The target is an anti-sigma regulatory factor from Actinomycetes, possibly a single domain of it: MTGHEPATVTRLSRPDIDITVPADGAYLSVLRTAAAGLAARLDFTLDDIEDLRVAVDEACSILLAQASDGRLRCTFTVSDASLTVAARVPSHDPRPPTQDGFAWTVLTALATKVEVKVVSPSTGGHDLVICLTHARSTDPAS

The starting binder is an antibody Fv: VH: QVQLVQSGAEVKKPGASVKVSCKAFGYTFEESITHWVRQAPGQGLEWVGWIIPETDRTNYAQKFQGRVTMTRDTSISTAYMELSRLRSDDTAVYYCARLSVVAKKLDIWGQGTMVTVSS VL: DIQMTQSPSSVSASVGDRVTIACRASESVGNLLNWYQQRPGKAPQLLIYAATSLQSGVPSRFSGSGSGTDFTLTINSLQPEDFATYYCQQALGRTFTFGGGTKLEIK

Here is the predicted structure of the unmutated complex.
């Protein structure tokens, strides 16, 4: 163990956030608020926070249009200068989330990186996943 | 016909500002993202930024932060780019282009607007 | 910002030749790489998107290949109208950057 790296067993104060809501547009405000609050805590600029909030909204809207009944799950993972949001809904159809149209266009313009996946759990069914990453601006204020 | 029609050429002195317009025809302007790209004489293409007309959100290349402002008027399907504190190396053709809604590509370009900055 | 390097900066070729133009990104852009043609005095026109997909209306003699950091535009059986400048452009993330361009001249 070197003196440069902390050797602590204490949990850090920046945990991942995992939020599950009904798969319904009425609950998107909860997800937007979580994204904005976490980004603000990580010193994202106001513009970056607004862009992230919109990106989360668009990603969830794409998923909700293809969701079966059930729940929308969003996990938030913090890294050094970025935030990754993985949004997930159940679907009866294994086709991936739609990657065209205005919502997708806005999502990919605002987020630093966007990936789509289809996950088929051993319990059956399919989960449609959009992972977006938004990096904090490297401007002097960071 | 899907097209972008830009305002005419401009001649400016150093220190002035210029505002270029880009009017959209044949598609729903609000449901698309408009990019701006410039090209100095004899040089390559240089990305300036984009605007999302529906939300009025913008993103600019670092080189232009603090000097460029992109706006729009959705009632007339028109995007604008304003560049301030002009200098001679801002002399270029300025293009607007539409980001396609089917892929991340600039599929429709305006005809270009020549901006000349001379002392 | 992701830097895009094109080579060669210019090439002379004859009608009927096969020409290749290379583009290298400073970091992986996956398949998010576009190619544009620009004739003198004209706006750029999209040729290839997503590294390999041919834009509607573009002749089949144009093709794109590559992924990650290394990409190639190929023109088979060069035609007189193909003498122009070609640009690659990365479309990853929130910003776009263009390569420096490759001018294709008639020999």
């Amino acid at each position: 163990m070197t003196g440069h790296e902390p050797a602590t067993v204490t949990r850090l104060s920046r945990p991942d956030i995992d939020i599950t809501v009904p798969a319904d547009g009425a609950y998107l405000s909860v997800l937007r608020t979580a994204a904005a609050g976490l980004a603000a805590r990580l010193d994202f600029t106001l513009d970056d926070i607004e862009d992230l909030r919109v990106a989360v909204d668009e990603a969830c809207s794409i998923l909700l249009a293809q969701a079966s009944d059930g729940r929308l799950r969003c996990t938030f993972t913090v890294s050094d200068a970025s935030l990754t949001v993985a949004a997930r809904v159940p679907s009866h159809d294994p086709r991936p989330p739609t990657q065209d149209g205005f919502a997708w266009t806005v999502l990919t313009a605002l987020a630093t990186k966007v990936e789509v996946k289809v996950v088929s759990p051993s319990t059956g069914g399919h989960d449609l996943v959009i992972c977006l990453t938004h990096a904090r601006s490297t401007d002097p204020a960071s | 016909q899907v097209q972008l029609v830009q305002s005419g050429a401009e001649v400016k002195k150093p220190g002035a500002s210029v505002k270029v317009s880009c009017k959209a025809f044949g598609y729903t302007f609000e449901e698309s993202i408009t990019h701006w790209v410039r090209q100095a004489p004899g040089q390559g293409l240089e990305w300036v930024g984009w605007i999302i007309p529906e939300t009025d959100r913008t993103n600019y290349a670092q080189k232009f932060q603090g000097r460029v402002t992109m706006t729009r008027d959705t009632s007339i399907s028109t995007a604008y780019m304003e560049l301030s504190r002009l200098r001679s190396d801002d002399t270029a053709v300025y293009y607007c282009a539409r980001l396609s809604v089917v892929a991340k590509k600039l599929d429709i370009w305006g005809q270009g607007t020549m901006v000349t900055v001379s002392s | 910002d992701i830097q895009m390097t094109q080579s060669p900066s210019s090439v002379s070729a004859s009608v009927g030749d096969r020409v290749t133009i290379a583009c290298r990104a400073s970091e992986s852009v996956g398949n998010l790489l576009n190619w544009y043609q620009q004739r003198p005095g004209k706006a750029p026109q999209l040729l290839i998107y997503a590294a390999t997909s041919l834009q509607s209306g573009v002749p089949s003699r144009f093709s794109g290949s590559g992924s990650g950091t290394d990409f190639t535009l190929t023109i088979n059986s060069l035609q007189p109208e193909d003498f122009a400048t070609y640009y690659c452009q990365q479309a990853l993330g929130r910003t776009f950057t263009f390569g420096g361009g490759t001018k294709l001249e008639i020999k």

The site is mostly helical. It includes the acidic Asp47, Glu50 and Asp51, a loop around Gly101, and a largely nonpolar stretch carrying Phe102, Thr105, Val106, Ala109 and Leu110. Target residues have no prefix, while binder residues take H: or L: for the heavy or light chain and are numbered sequentially along each.

Every structure and binding outcome here is predicted by computation rather than measured. Each trial mutates the template, meaning the best design so far.

Problem: What is the net effect on binding when the template acquires H:E54D + L:R94A?

Solution: A large predicted loss, so the template stays. L:Arg94, in CDR-L3, forms salt bridges with Asp48 and Asp51, hydrogen-bonds to the Leu110 backbone and lies against Leu110, Ala111 and His134. H:Glu54, in CDR-H2, touches Phe102. The variant cannot be placed reliably on the target. Alanine has neither arginine's reach nor its charge, a plausible cause, though the shorter aspartate may contribute.

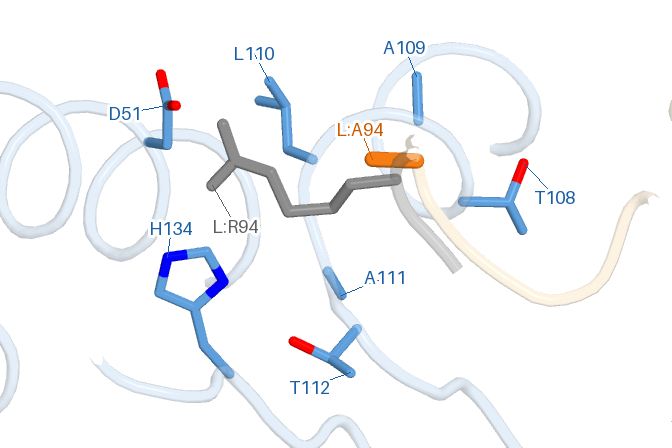
L:R94A laid onto the template's pose near Asp51, Leu110 and His134, with the old side chain gray, the new one orange and target residues blue. Throughout, dashed lines are the polar contacts of just the one model drawn; a bond that most other predictions lack is treated as absent in the text.

Problem: Is there any binding penalty from H:E30F + L:R94K?

Solution: Yes, a penalty is predicted, and neither mutation is kept. L:Lys94 retains the Asp51 salt bridge and contact with Leu110 and Ala111, but loses Asp48, His134 and the backbone hydrogen bond. Position H:30, in CDR-H1, only grazes Phe102 either way. This suggests that positive charge does only part of the work of arginine's broad, hydrogen-bonding tip.

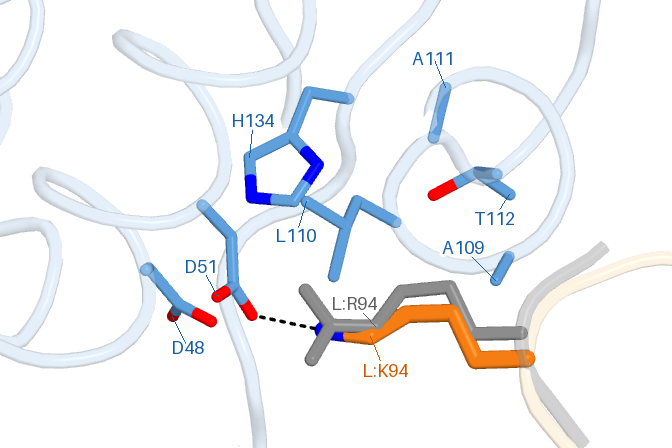
L:R94K with Asp48, Asp51, Leu110, Ala111 and His134.

Problem: Is H:R57A + L:R94Y a good idea or a bad idea for binding?

Solution: A bad idea in the model, where binding drops steeply, and the template stands. H:Arg57, in CDR-H2, forms salt bridges with Asp47 and Asp51, so this pair removes both arginines facing the acidic patch. No dependable complex emerges, probably because neither replacement offers a complementary charge.

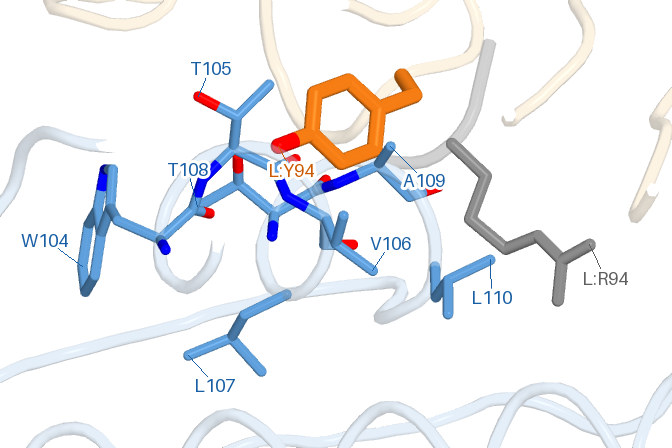
L:R94Y laid onto the template's pose beside the target stretch from Trp104 to Leu110.

Problem: What is the net effect of H:V101N on binding?

Solution: A large predicted gain, and this becomes the template. H:Val101, in CDR-H3, rests against the target's Gly101, their backbones hydrogen-bonded. Asparagine preserves both interactions, reaches Phe102 and adds a hydrogen bond to Thr105, although H:Arg57 loses some packing against Asp47. An amide can pair with threonine's hydroxyl as valine's side chain cannot, which likely contributes to the gain.

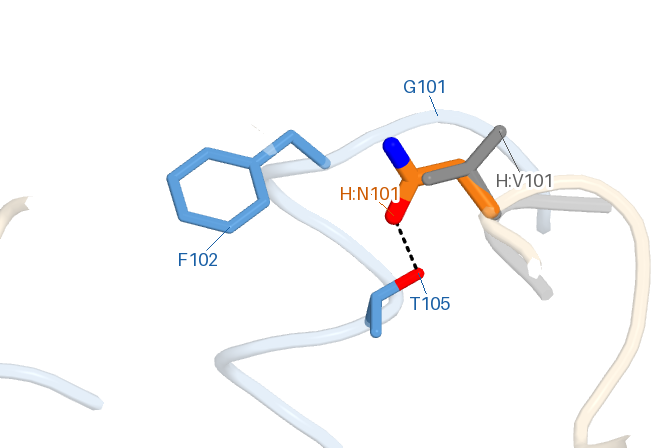
H:V101N with Gly101, Phe102 and Thr105.

Problem: Does H:N101S carry any binding penalty?

Solution: Yes, a heavy predicted penalty, so asparagine stays. With serine, the binder has no trustworthy placement. Serine also makes hydrogen bonds, so polarity alone seems insufficient. It may be too short to engage Thr105 and Phe102 together.

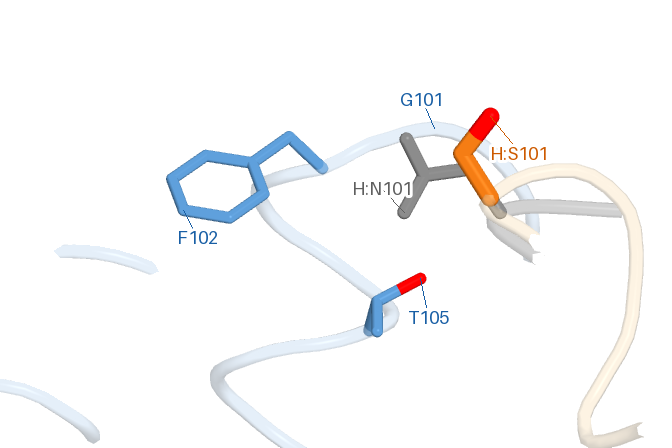
H:N101S with Gly101, Phe102 and Thr105.

Problem: Consider H:I52A + L:R94I: good idea or bad idea?

Solution: A bad idea for predicted binding, which falls sharply, and both are discarded. In the template, H:Ile52 of CDR-H2 nestles against Phe102, Val106 and Leu110, while L:Arg94 pairs with Asp51 and bonds to the Ala109 and Leu110 backbones. The variant's position is uncertain. Presumably alanine gives up hydrophobic contact and isoleucine gives up polar bonds, but their shares cannot be separated.

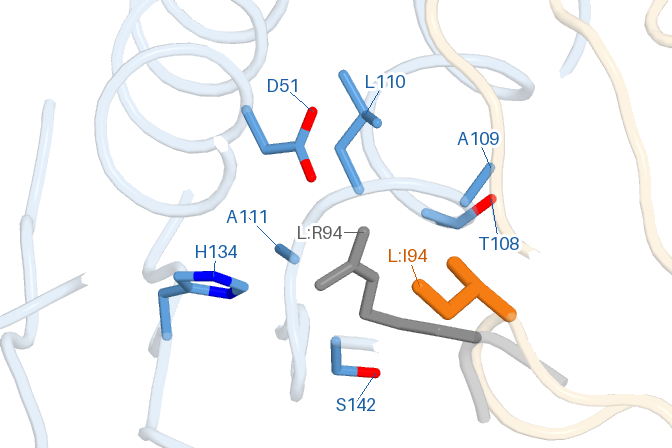
L:R94I laid onto the template's pose near Asp51, Ala109, Leu110 and His134.

Problem: What net change in binding follows from H:R57Y + H:L99I?

Solution: A large computed loss, leaving the template unchanged. Besides its salt bridges, H:Arg57 now bonds to the Asp47 backbone and lies along Glu50. H:Leu99, in CDR-H3, touches Thr105. No convincing bound arrangement is found for the variant. The missing charge is the likelier cause, though isoleucine's different branching could also matter.

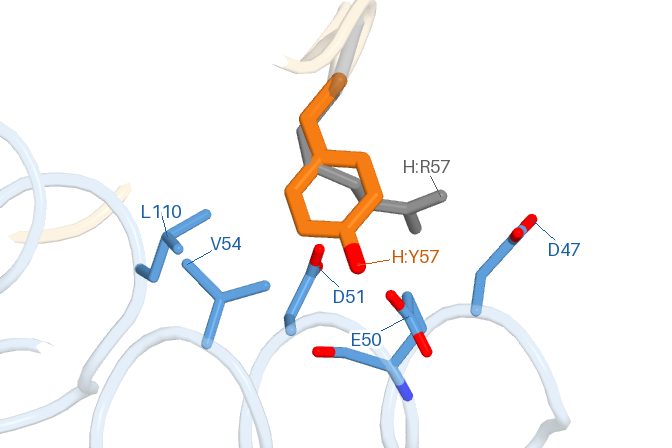
H:R57Y laid onto the template's pose near Asp47, Glu50, Asp51 and Val54.

Problem: Any binding penalty from H:N101R + L:R94H?

Solution: Yes, a severe one is predicted, and the template is retained. The variant cannot be positioned with confidence, so we reason from the old contacts. Arginine may be too long for asparagine's place beside Thr105, and histidine, short and mostly neutral, is probably a poor partner for Asp51.

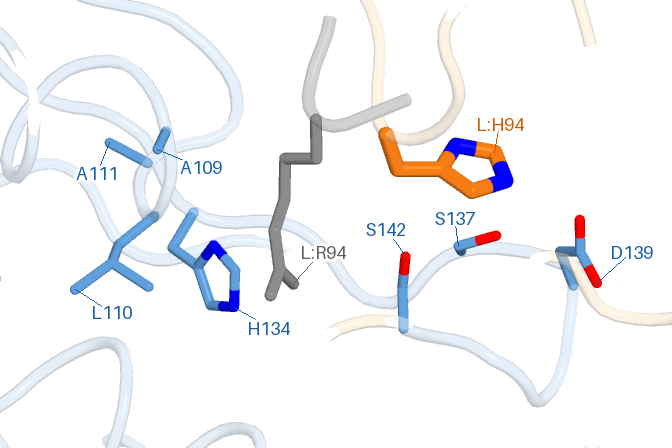
L:R94H laid onto the template's pose near Ala109, Leu110, Ala111 and His134.

Problem: Would H:W50E + H:I52F be a good or a bad idea for binding?

Solution: A bad idea by prediction, with a large drop, so neither is carried forward. H:Trp50, in CDR-H2, covers Ala109 and Leu110, whereas glutamate makes no lasting contact. H:Phe52 keeps Val106 and Leu110 but trades Phe102 for Ala109. The binder shifts, making new contacts through H:Glu31 and H:Pro53 while H:Leu99 leaves Thr105 and H:Asn101 leaves Gly101. A charge facing nonpolar surface, extra bulk beside it, or both may displace it.

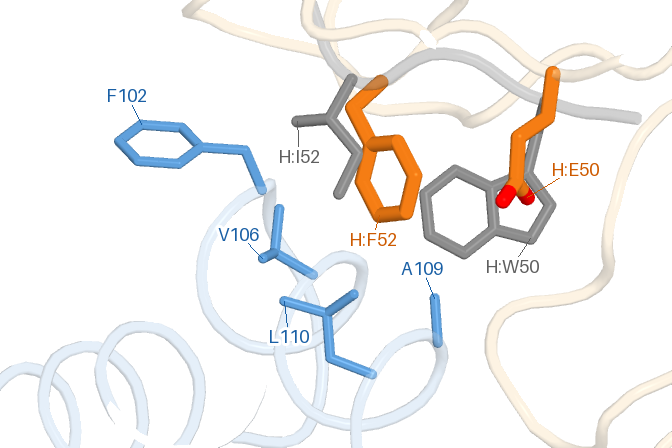
H:W50E + H:I52F with Phe102, Val106, Ala109 and Leu110.

Problem: What is the net effect on binding of L:L92Q?

Solution: Essentially none is predicted, and the template keeps leucine. Neither side chain engages the target consistently, which probably explains why this CDR-L3 position tolerates the swap despite being near L:Arg94 in sequence.

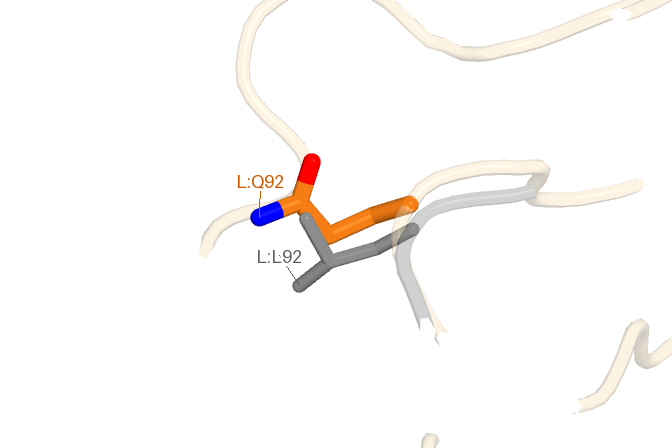
L:L92Q, with no target residue close enough to be drawn.

Problem: Is there a binding penalty from H:R57Y alone?

Solution: Yes, a large predicted one, so arginine remains. Again there is no reliable complex, and this time H:Leu99 is intact, so tyrosine suffices for the loss. Its neutral ring apparently cannot replace the salt bridges to Asp47 and Asp51.

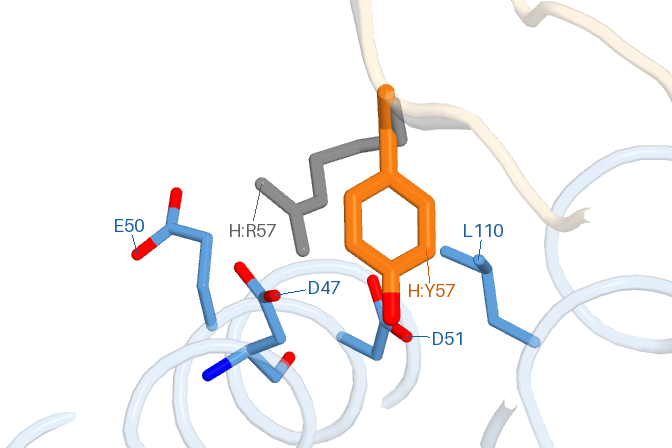
H:R57Y laid onto the template's pose near Asp47, Glu50, Asp51 and Leu110.

Problem: How about H:E54S + L:Q55E, good idea or bad?

Solution: A good idea in the model, where affinity rises, and both join the template. H:Glu54 touches Phe102 but sits close to the target's similarly charged Glu58. Serine keeps the contact without the charge. Position L:55, in CDR-L2, has no persistent contact before or after. Relief of repulsion is the natural inference, although neither mutation is tested alone.

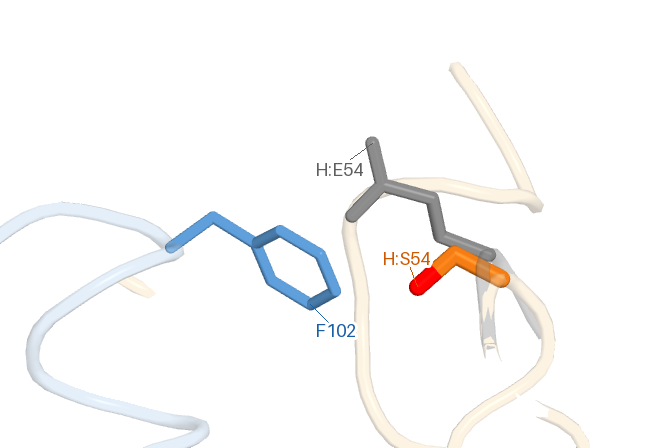
H:E54S with Phe102.

Problem: What is the net effect on binding when the template takes H:S32H + H:K105A?

Solution: A predicted gain, and both are carried forward. Position H:32, in CDR-H1, only brushes Phe102 with either side chain, and H:105, in CDR-H3, makes no stable contact in either form. Meanwhile H:Leu99 leaves Thr105, H:Asn101 loses its backbone bond to Gly101, and L:Arg94 loses its bond to the Leu110 backbone. The contacts do not explain this improvement.

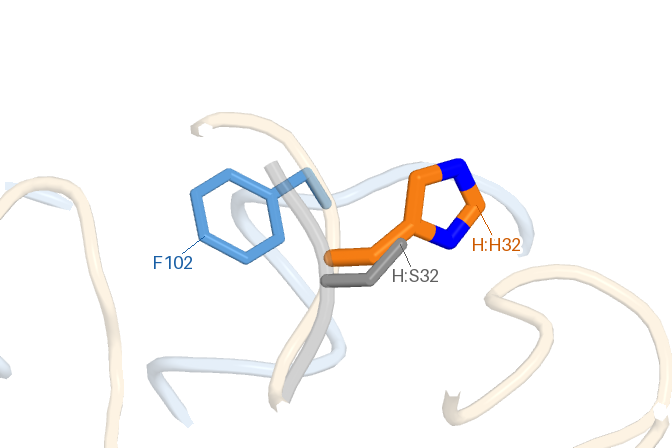
H:S32H with Phe102.

Problem: Does binding pay any penalty for H:K104M + L:R94M?

Solution: Yes, a large one is computed, and the template holds. H:Lys104, in CDR-H3, hydrogen-bonds to the Gln99 backbone, whereas methionine leans on Thr105. L:Met94 merely touches Ala109, giving up arginine's Asp51 salt bridge, Ala109 backbone bond and Leu110 contact. H:Trp50 also loses Leu110, and H:Arg57 settles against Asp51 while losing its bonds to Asp47. Methionine has comparable length, so the missing charged tips are the likely cause.

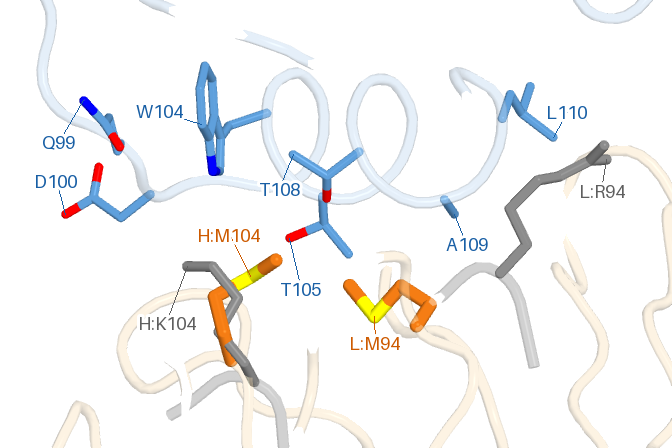
H:K104M + L:R94M with Gln99, Thr105, Ala109 and Leu110.

The best design overall carries H:S32H + H:E54S + H:V101N + H:K105A + L:Q55E. It is predicted to bind far better than the start, through a confidently modelled interface.

Its sequence is: VH: QVQLVQSGAEVKKPGASVKVSCKAFGYTFEEHITHWVRQAPGQGLEWVGWIIPSTDRTNYAQKFQGRVTMTRDTSISTAYMELSRLRSDDTAVYYCARLSNVAKALDIWGQGTMVTVSS VL: DIQMTQSPSSVSASVGDRVTIACRASESVGNLLNWYQQRPGKAPQLLIYAATSLESGVPSRFSGSGSGTDFTLTINSLQPEDFATYYCQQALGRTFTFGGGTKLEIK

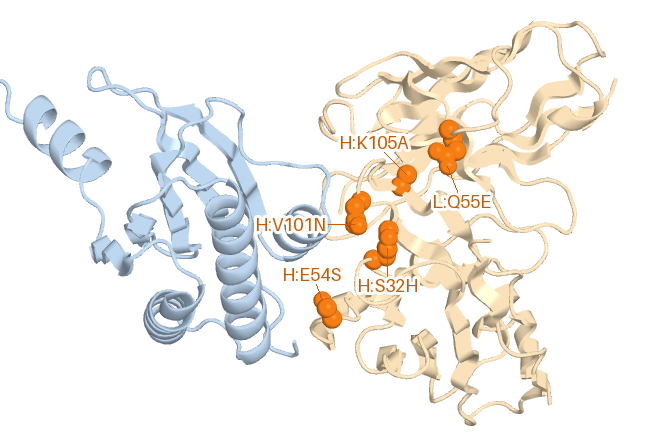
The whole final complex, with the target pale blue, the binder pale orange and side chains that differ from the start as orange spheres.

What, then, does this target want? At the acidic patch, the predictions favor arginine at H:57, bridging Asp47 and Asp51, and at L:94, linking Asp51 to the Ala109 backbone. Every variant replacing either fares worse, even with lysine at L:94, although that position is never mutated alone.

Along the nonpolar stretch, they favor hydrophobic cover, with H:Trp50 over Ala109 and Leu110, and H:Ile52 over Val106 and Leu110. At H:101, asparagine, which touches Gly101 and Phe102 and bonds to Thr105, clearly outperforms valine and serine. A small neutral residue at H:54 appears to suit the spot between Phe102 and Glu58. Supporting contacts come from H:Ile33 on Thr105, H:Thr55 on Val54 and H:Lys104 on the Gln99 backbone.

The predictions argue against neutralizing the arginines, shortening H:Asn101 or combining charge with extra bulk at H:50 and H:52, and, more tentatively, against placing an acidic side chain near Glu58.